# A minibinder on the loops, helices and strands of a Dabb family protein

The surface covered by this binder belongs to a Dabb family protein from an Acidimicrobiales bacterium. It takes in exposed loops, a helical stretch and neighbouring strands, mixing acidic, polar and hydrophobic side chains. Every structure and outcome here comes from prediction, and none from an assay.

Target sequence: MAIRHVVCFKFVDDVDPASVEALRDALAELGASLGEVLTYELGRDVGANAASWDFAVSATFGDAAGYLSYRDNPRHQEIISEMVNPITAERVSVQFEL

Starting binder, 82 residues: GNEENEEEQEEEIREVKAEIERIIRMIEDPNYDKVYVLRIIRRLLRRVKRMLRRASPRGRKRIRRLLRILYSLRNMVRGNDF

Predicted structure:
Amino acid sequence: MAIRHVVCFKFVDDVDPASVEALRDALAELGASLGEVLTYELGRDVGANAASWDFAVSATFGDAAGYLSYRDNPRHQEIISEMVNPITAERVSVQFEL
Amino acid sequence: GNEENEEEQEEEIREVKAEIERIIRMIEDPNYDKVYVLRIIRRLLRRVKRMLRRASPRGRKRIRRLLRILYSLRNMVRGNDF
Repeated sequence: MAIRHVVCFKFVDDVDPASVEALRDALAELGASLGEVLTYELGRDVGANAASWDFAVSATFGDAAGYLSYRDNPRHQEIISEMVNPITAERVSVQFEL
Repeated sequence: GNEENEEEQEEEIREVKAEIERIIRMIEDPNYDKVYVLRIIRRLLRRVKRMLRRASPRGRKRIRRLLRILYSLRNMVRGNDF
């Protein structure tokens, strides 16, 4: 069964915009490089609603194993540790069947 | 902004720094209790957020730094399963 993974981030108040851009670029490169990733869309909130968080990733995989391969990918884990965790105040995610 | 408020703020910053150092020492043990450590971090986050709301202009930047350290520790301890 095809899977959609969505994650949303709320960054720290004083986040450096350059750090967000670097994160965006690294994730986009990762998503494009992995065969298990069918679609990979991400970006900053457009500012339409005051209560919206700051950034999201939406990606699809052919099955749960593809998602887990992406999740556990060493470069993905490195990006999380070095680029996500230092600037993120809150995060939430869900994986659901398409 | 008076000097009494600044002195109380300095003491709170020192206390939070000491707690952060204890957390760092605890997580050096690869078998540390994640649930216990996360509870401590969450309690400190609430405290530091209260401190930030009351902060003098001089203390605000230092308190924000404590907040960032605590978020980073929580993220690390929680794990990278997303």

The binder meets the target with its third helix and the short tail that follows. Each step mutates the parent, meaning the best design so far, and is compared with it. Mutations are always in the binder, and target residues are identified as such.

## The tail and the helix before it

Step 1. What happens with N80->H, D81->T and F82->M in the tail? N80 hydrogen bonds to target Q77, S81 and N85 and rests on I80. D81 only grazes the target, while F82 lies against target F9, I80, V84 and R91.

Result: The variant ranks far lower, with no reliable placement on the target. Polar and aromatic contacts are disturbed together, so their shares cannot be separated.

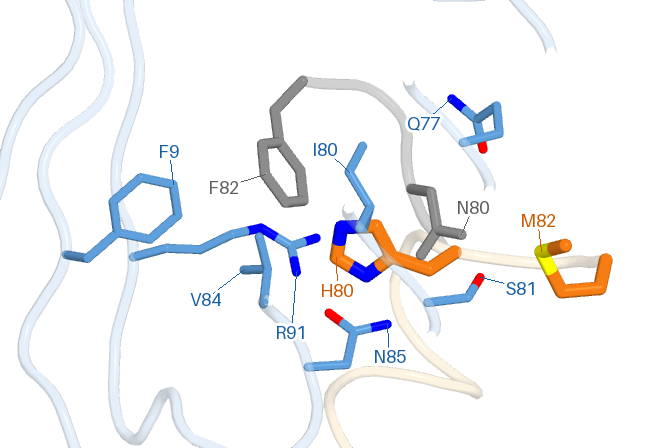
F82->M and N80->H overlaid on the parent's pose near target F9, Q77, I80 and N85, with old side chains gray, new ones orange and target residues blue. Here and below, any dashes link polar atoms that lie close in one sampled model; the text follows the consensus of the predictions, so the two can differ.

Step 2. How does the binder respond to K49->E, R74->V and R78->L? K49, in the second helix, brushes target E90. In the third, R74 forms a salt bridge with target E90 and a hydrogen bond to the A89 backbone, and R78 sits near the like charge of target R91.

Result: Binding is predicted to weaken greatly, and the pose is uncertain. Valine cannot make either of R74's bonds, which is one plausible cause.

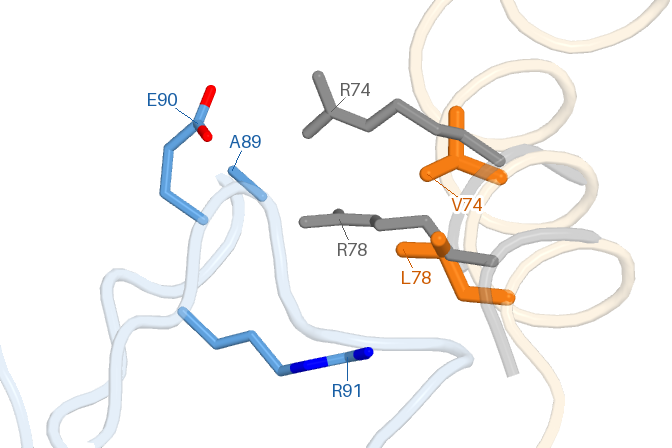
R74->V and R78->L overlaid on the parent's pose beside target A89, E90 and R91.

Step 3. What about E11->R, S72->Y and F82->W? E11, in the first helix, has no stable target contact. S72 skims target N85 and P86, and F82 occupies the patch around target F9.

Result: This combination comes out ahead in the prediction and becomes the parent. Y72 lies against target N85 and P86, W82 adds target V7 to the old ring's contacts, and R11 makes no lasting contact. Larger rings probably bury more surface, though this step cannot divide the credit.

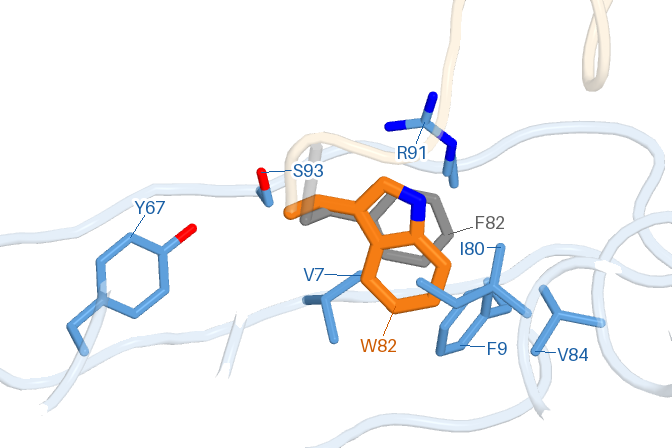
F82->W among target V7, F9, I80, V84 and R91.

Step 4. Where do Y71->A, M76->Q and R78->T take the third helix? Y71 rests on target V12 and A89, M76 hardly reaches target N85, and R78 neighbours target R91.

Result: The variant is far inferior by the score and has no dependable pose. Losing the Y71 ring may matter, but it is not tested alone here.

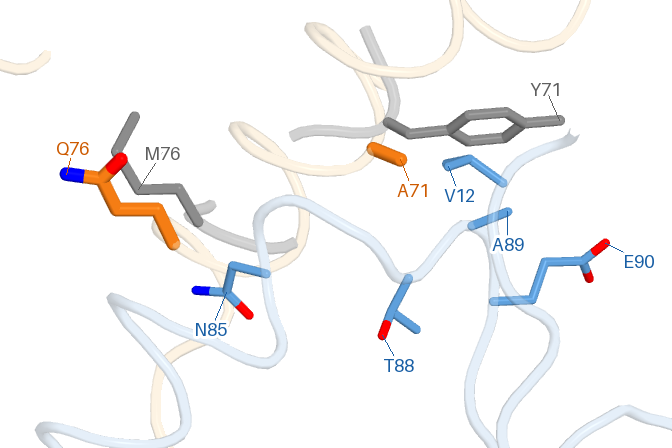
Y71->A and M76->Q near target V12, N85 and A89.

## The helix face against the target's loops

Step 5. What does Y72->S do by itself? It restores the starting residue where tyrosine covers target N85 and P86.

Result: The reversal ranks lower. Serine scarcely reaches either residue, and a new hydrogen bond from binder R68 to the target D14 backbone does not compensate. Y72 therefore contributes in its own right, probably because a flat ring sits well against proline.

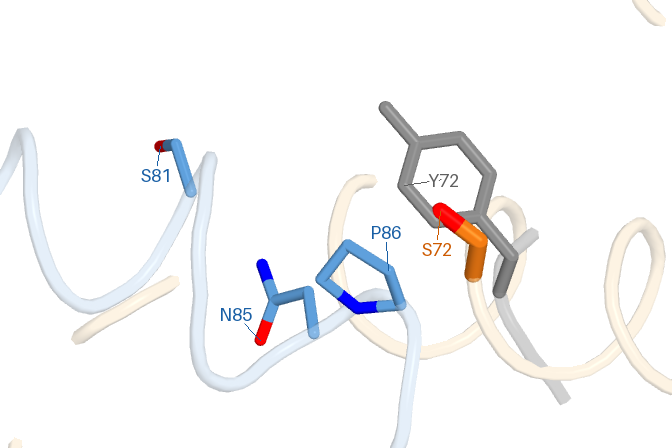
Y72->S beside target S81, N85 and P86.

Step 6. What follows from R68->N? The arginine lies on target V12, forms a salt bridge with D14 and hydrogen bonds to the P86 backbone.

Result: The mutation is predicted to strengthen binding and is carried forward. N68 keeps the contact with target V12 and hydrogen bonds to D14, while binder R64 gains a salt bridge with target D13. The shorter side chain may let the acidic loop settle against both binder residues.

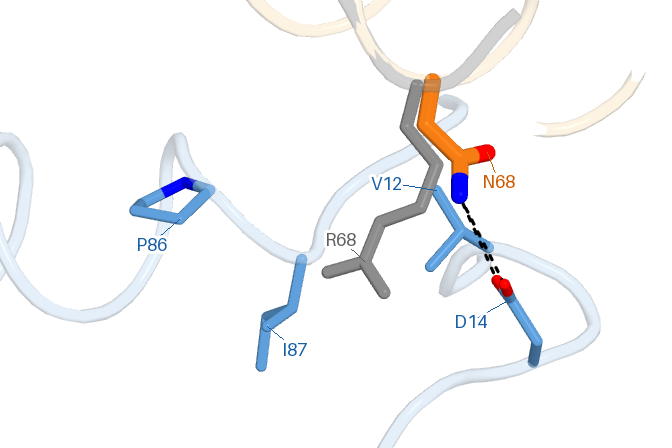
R68->N with target V12, D14, P86 and I87.

Step 7. How does N68->Q, one methylene longer, compare? N68 touches target V12 and hydrogen bonds to D14.

Result: Glutamine comes out far behind in the prediction. It still touches target V12, but its hydrogen bond moves to the D13 backbone, and binder R64 switches from target D13 to D14. Reach seems to matter, since the same amide group on a longer arm rearranges the network.

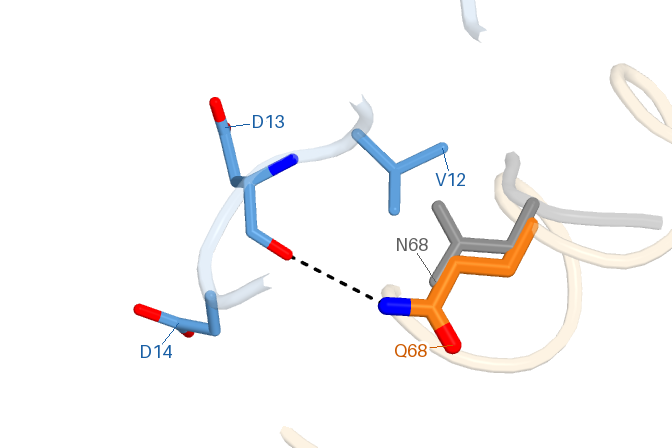
N68->Q beside target V12, D13 and D14.

Step 8. What does the charge reversal R74->E bring? R74 pairs with target E90 and bonds to the A89 backbone.

Result: The variant is predicted to bind much more weakly, with no trustworthy pose. Glutamate cannot donate the backbone hydrogen bond and would likely repel target E90. This also supports R74 as a suspect in step 2.

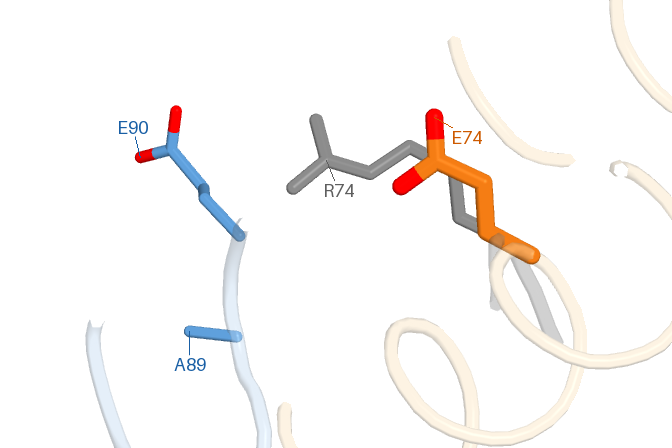
R74->E next to target A89 and E90.

Step 9. And N68->F? A ring replaces the amide that touches target V12 and bonds to D14.

Result: Phenylalanine ranks far lower. It touches target V12 but makes no hydrogen bond. Binder R64 loses its contacts with target D13 and D14, and binder N80 loses its bond to target N85. Of the residues tried at 68, only asparagine comes with the bridge from R64 to target D13, which may explain its advantage.

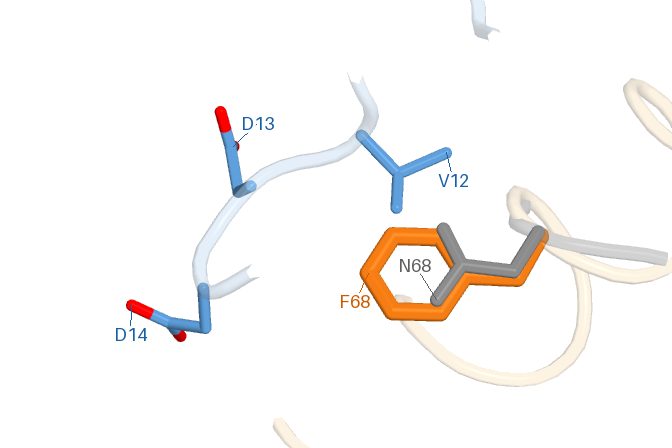
N68->F beside target V12, D13 and D14.

## Along the third helix

Step 10. What happens when K49->E, R74->E and R78->Q come together? K49 grazes target E90, R74 binds target E90 and A89, and R78 is close to target R91.

Result: The trio falls far behind in the prediction, without a settled pose. R74->E does as much alone, so little can be learned about its companions.

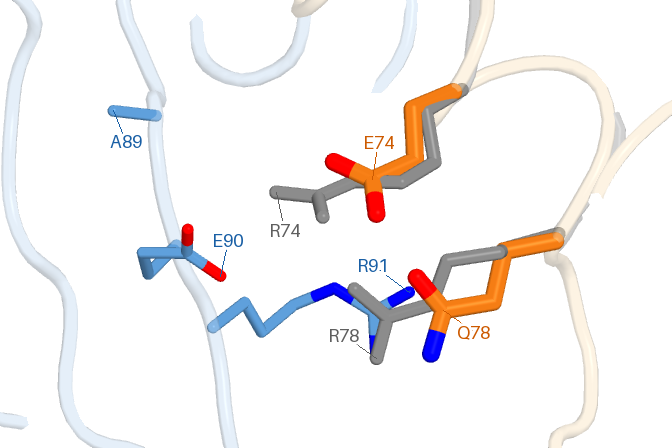
R74->E and R78->Q overlaid on the parent's pose near target A89, E90 and R91.

Step 11. How do R64->N, Y71->W and R78->Q fare? R64 bridges to target D13 and lies on D14, Y71 covers target V12 and A89, and R78 neighbours target R91.

Result: By the score this variant is much inferior, and its placement is unclear. Asparagine cannot form a salt bridge, and tryptophan may be too bulky, but neither is isolated.

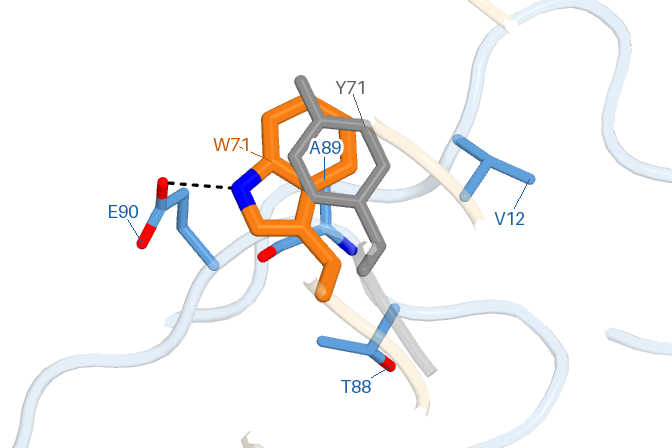
Y71->W near target V12, T88, A89 and E90.

Step 12. What of R64->Q, Y71->Q and R74->G? The old residues contact the target at D13 and D14, at V12 and A89, and at A89 and E90, respectively.

Result: Predicted binding weakens sharply, and no reliable pose emerges. Charge pairing and ring packing go at once, and glycine may also loosen the helix.

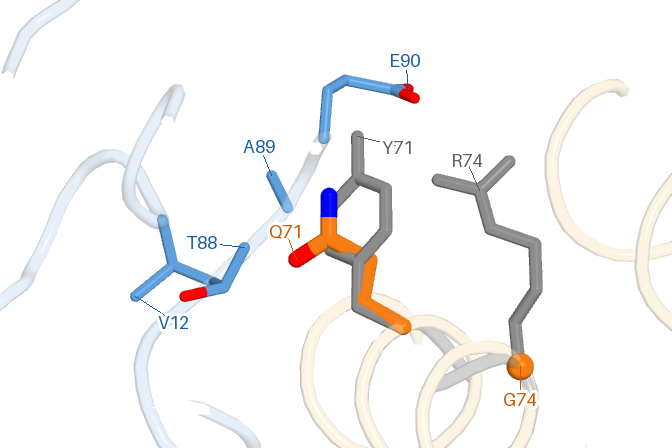
Y71->Q and R74->G overlaid on the parent's pose near target V12, A89 and E90.

Step 13. What does N75->L change? N75 rests on target N85 and hydrogen bonds to the backbone at N85 and T88.

Result: Leucine ranks far lower. It lies against both target residues, and the tail even gains contacts: a salt bridge from D81 to target R91, and W82 against target H5 and H76. The likely cost is covering backbone groups without offering them a hydrogen bond partner.

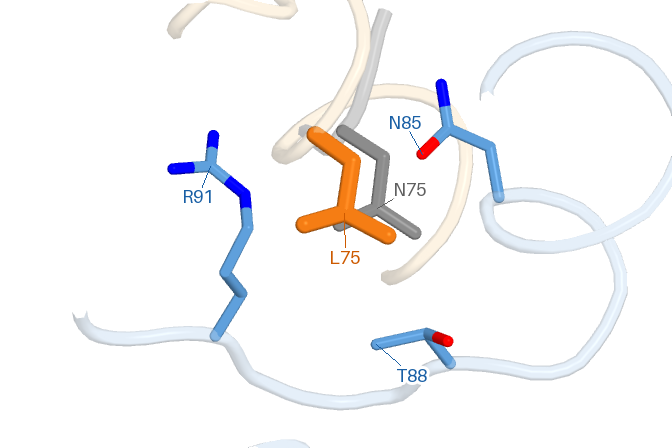
N75->L with target N85, T88 and R91.

Step 14. How does Y71->L compare? The tyrosine spans target V12 and A89.

Result: The variant is predicted to bind far more weakly. L71 touches target A89 but not V12. A branched side chain may fill this space less well than a broad ring, though the contacts alone do not establish why the drop is so large.

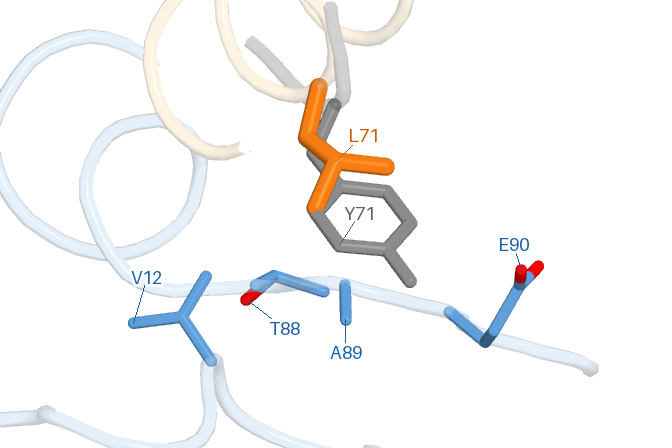
Y71->L near target V12, T88, A89 and E90.

## The turn from helix to tail

Step 15. What comes of N75->E, R78->P and N80->H? N75 bonds to the target backbone at N85 and T88, R78 is near target R91, and N80 bonds to target Q77, S81 and N85.

Result: The design comes out far behind in the prediction and lacks a credible pose. Both hydrogen bonding asparagines are replaced, and proline may distort the end of the helix.

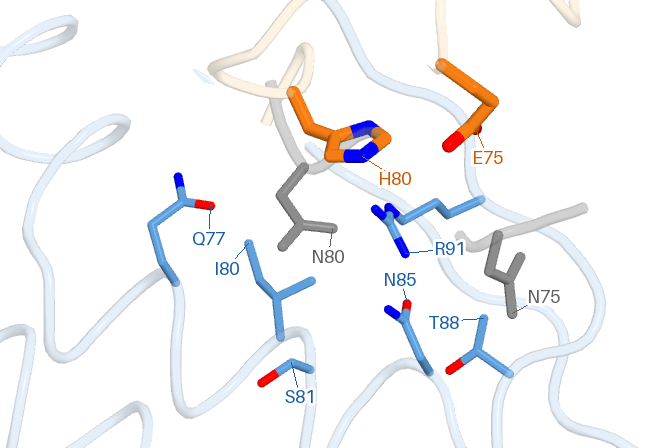
N80->H and N75->E near target Q77, S81, N85 and T88.

Step 16. What about R64->E, R78->P and G79->P? R64 pairs with target D13, while R78 lies near target R91 and G79 only brushes it.

Result: This variant ranks much lower, with its position unresolved. E64 would face an acidic loop, and consecutive prolines may misdirect the tail. Either could be responsible.

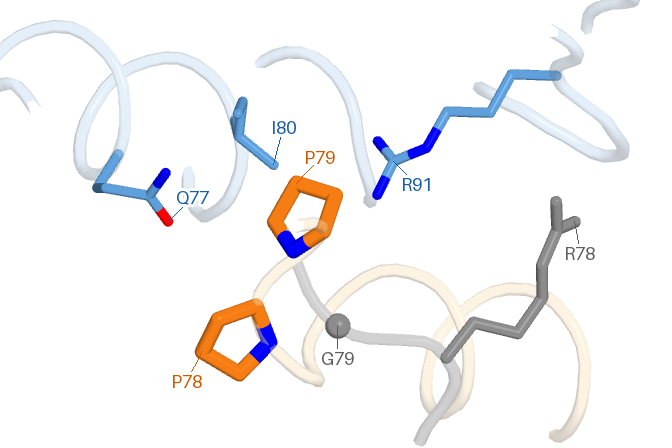
G79->P and R78->P near target Q77, I80 and R91.

Step 17. What does R78->E do alone? It reverses a positive charge close to the positive target R91.

Result: The prediction is essentially unchanged, and the parent stays. E78 makes no lasting target contact, so the like charge goes without a salt bridge replacing it. Position 78 appears to matter little, although proline could behave differently.

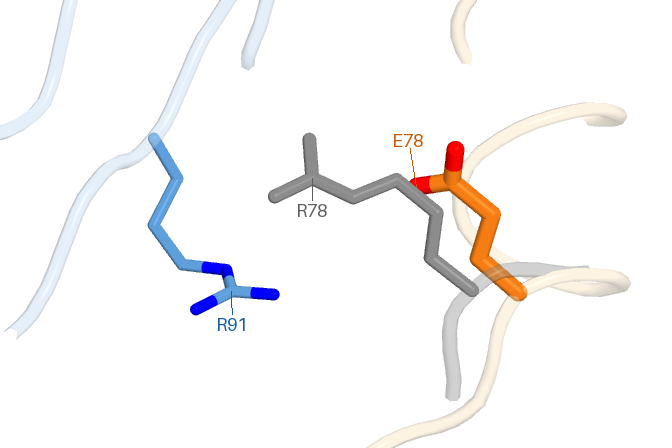
R78->E near target R91.

Step 18. How do Y72->D, N75->L and N80->F work together? Y72 covers target N85 and P86, N75 bonds to the target backbone, and N80 bonds to target Q77, S81 and N85.

Result: The combination is far inferior by the score, with no convincing pose. That agrees with steps 5 and 13, and leaves the effect of N80->F unknown.

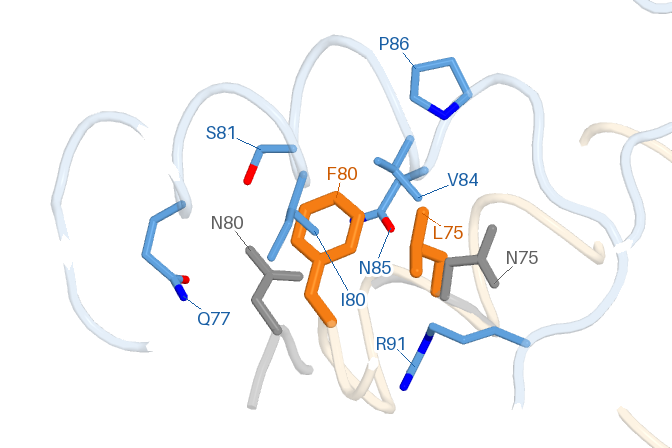
N80->F and N75->L overlaid on the parent's pose near target Q77, S81, N85 and P86.

## The binder's outer surface

Step 19. What is the effect of G1->S, R42->E and R53->A? G1 starts the chain, both arginines are in the second helix, and none has a stable target contact.

Result: The variant ranks higher and becomes the parent. The new residues make no stable contact either. Binder R78 no longer sits close to target R91, and Y71 loses target V12, so that contact cannot be the whole story in step 14. The contacts do not explain the gain, which might reflect lower positive charge or a subtle change in the fold.

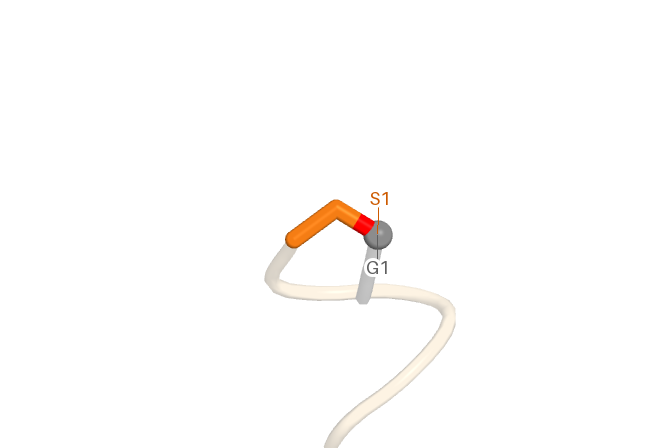
G1->S, with no target residue close enough to be drawn.

## The whole interface

The best design comes from step 19 and carries G1->S, E11->R, R42->E, R53->A, R68->N, S72->Y and F82->W. It ranks far higher than the start, and its interface is predicted with confidence.

Final binder: SNEENEEEQEREIREVKAEIERIIRMIEDPNYDKVYVLRIIERLLRRVKRMLARASPRGRKRIRRLLNILYYLRNMVRGNDW

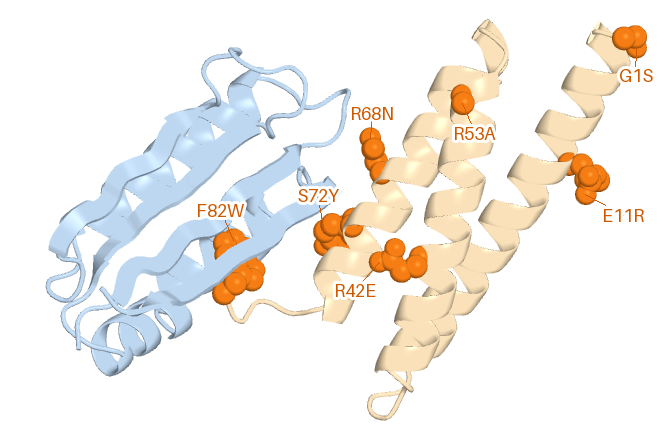
The final complex, with the target pale blue, the binder pale orange and side chains that differ from the start as orange spheres.

What does this target want from a binder? The predictions favor arginine at 64 and a short amide at 68 against target V12, D13 and D14. They favor tyrosine at 71 over target A89, and at 72 over target N85 and P86. Position 74 suits a positive hydrogen bond donor for target E90 and A89, and 75 suits asparagine for the target backbone at N85 and T88.

In the tail, the favored design keeps G79 bonded through its backbone to target R91, N80 bonded to target Q77, S81 and N85, and a large aromatic at 82 against target V7, F9, I80, V84 and R91. These positions, like 64, are never mutated alone, so their individual importance is less certain.

The predictions argue against glutamine or phenylalanine at 68, leucine at 71 or 75, serine at 72 and an acid at 74. Above all, they favor keeping well-placed hydrogen bonds, since extra hydrophobic contact does not necessarily make up for their loss.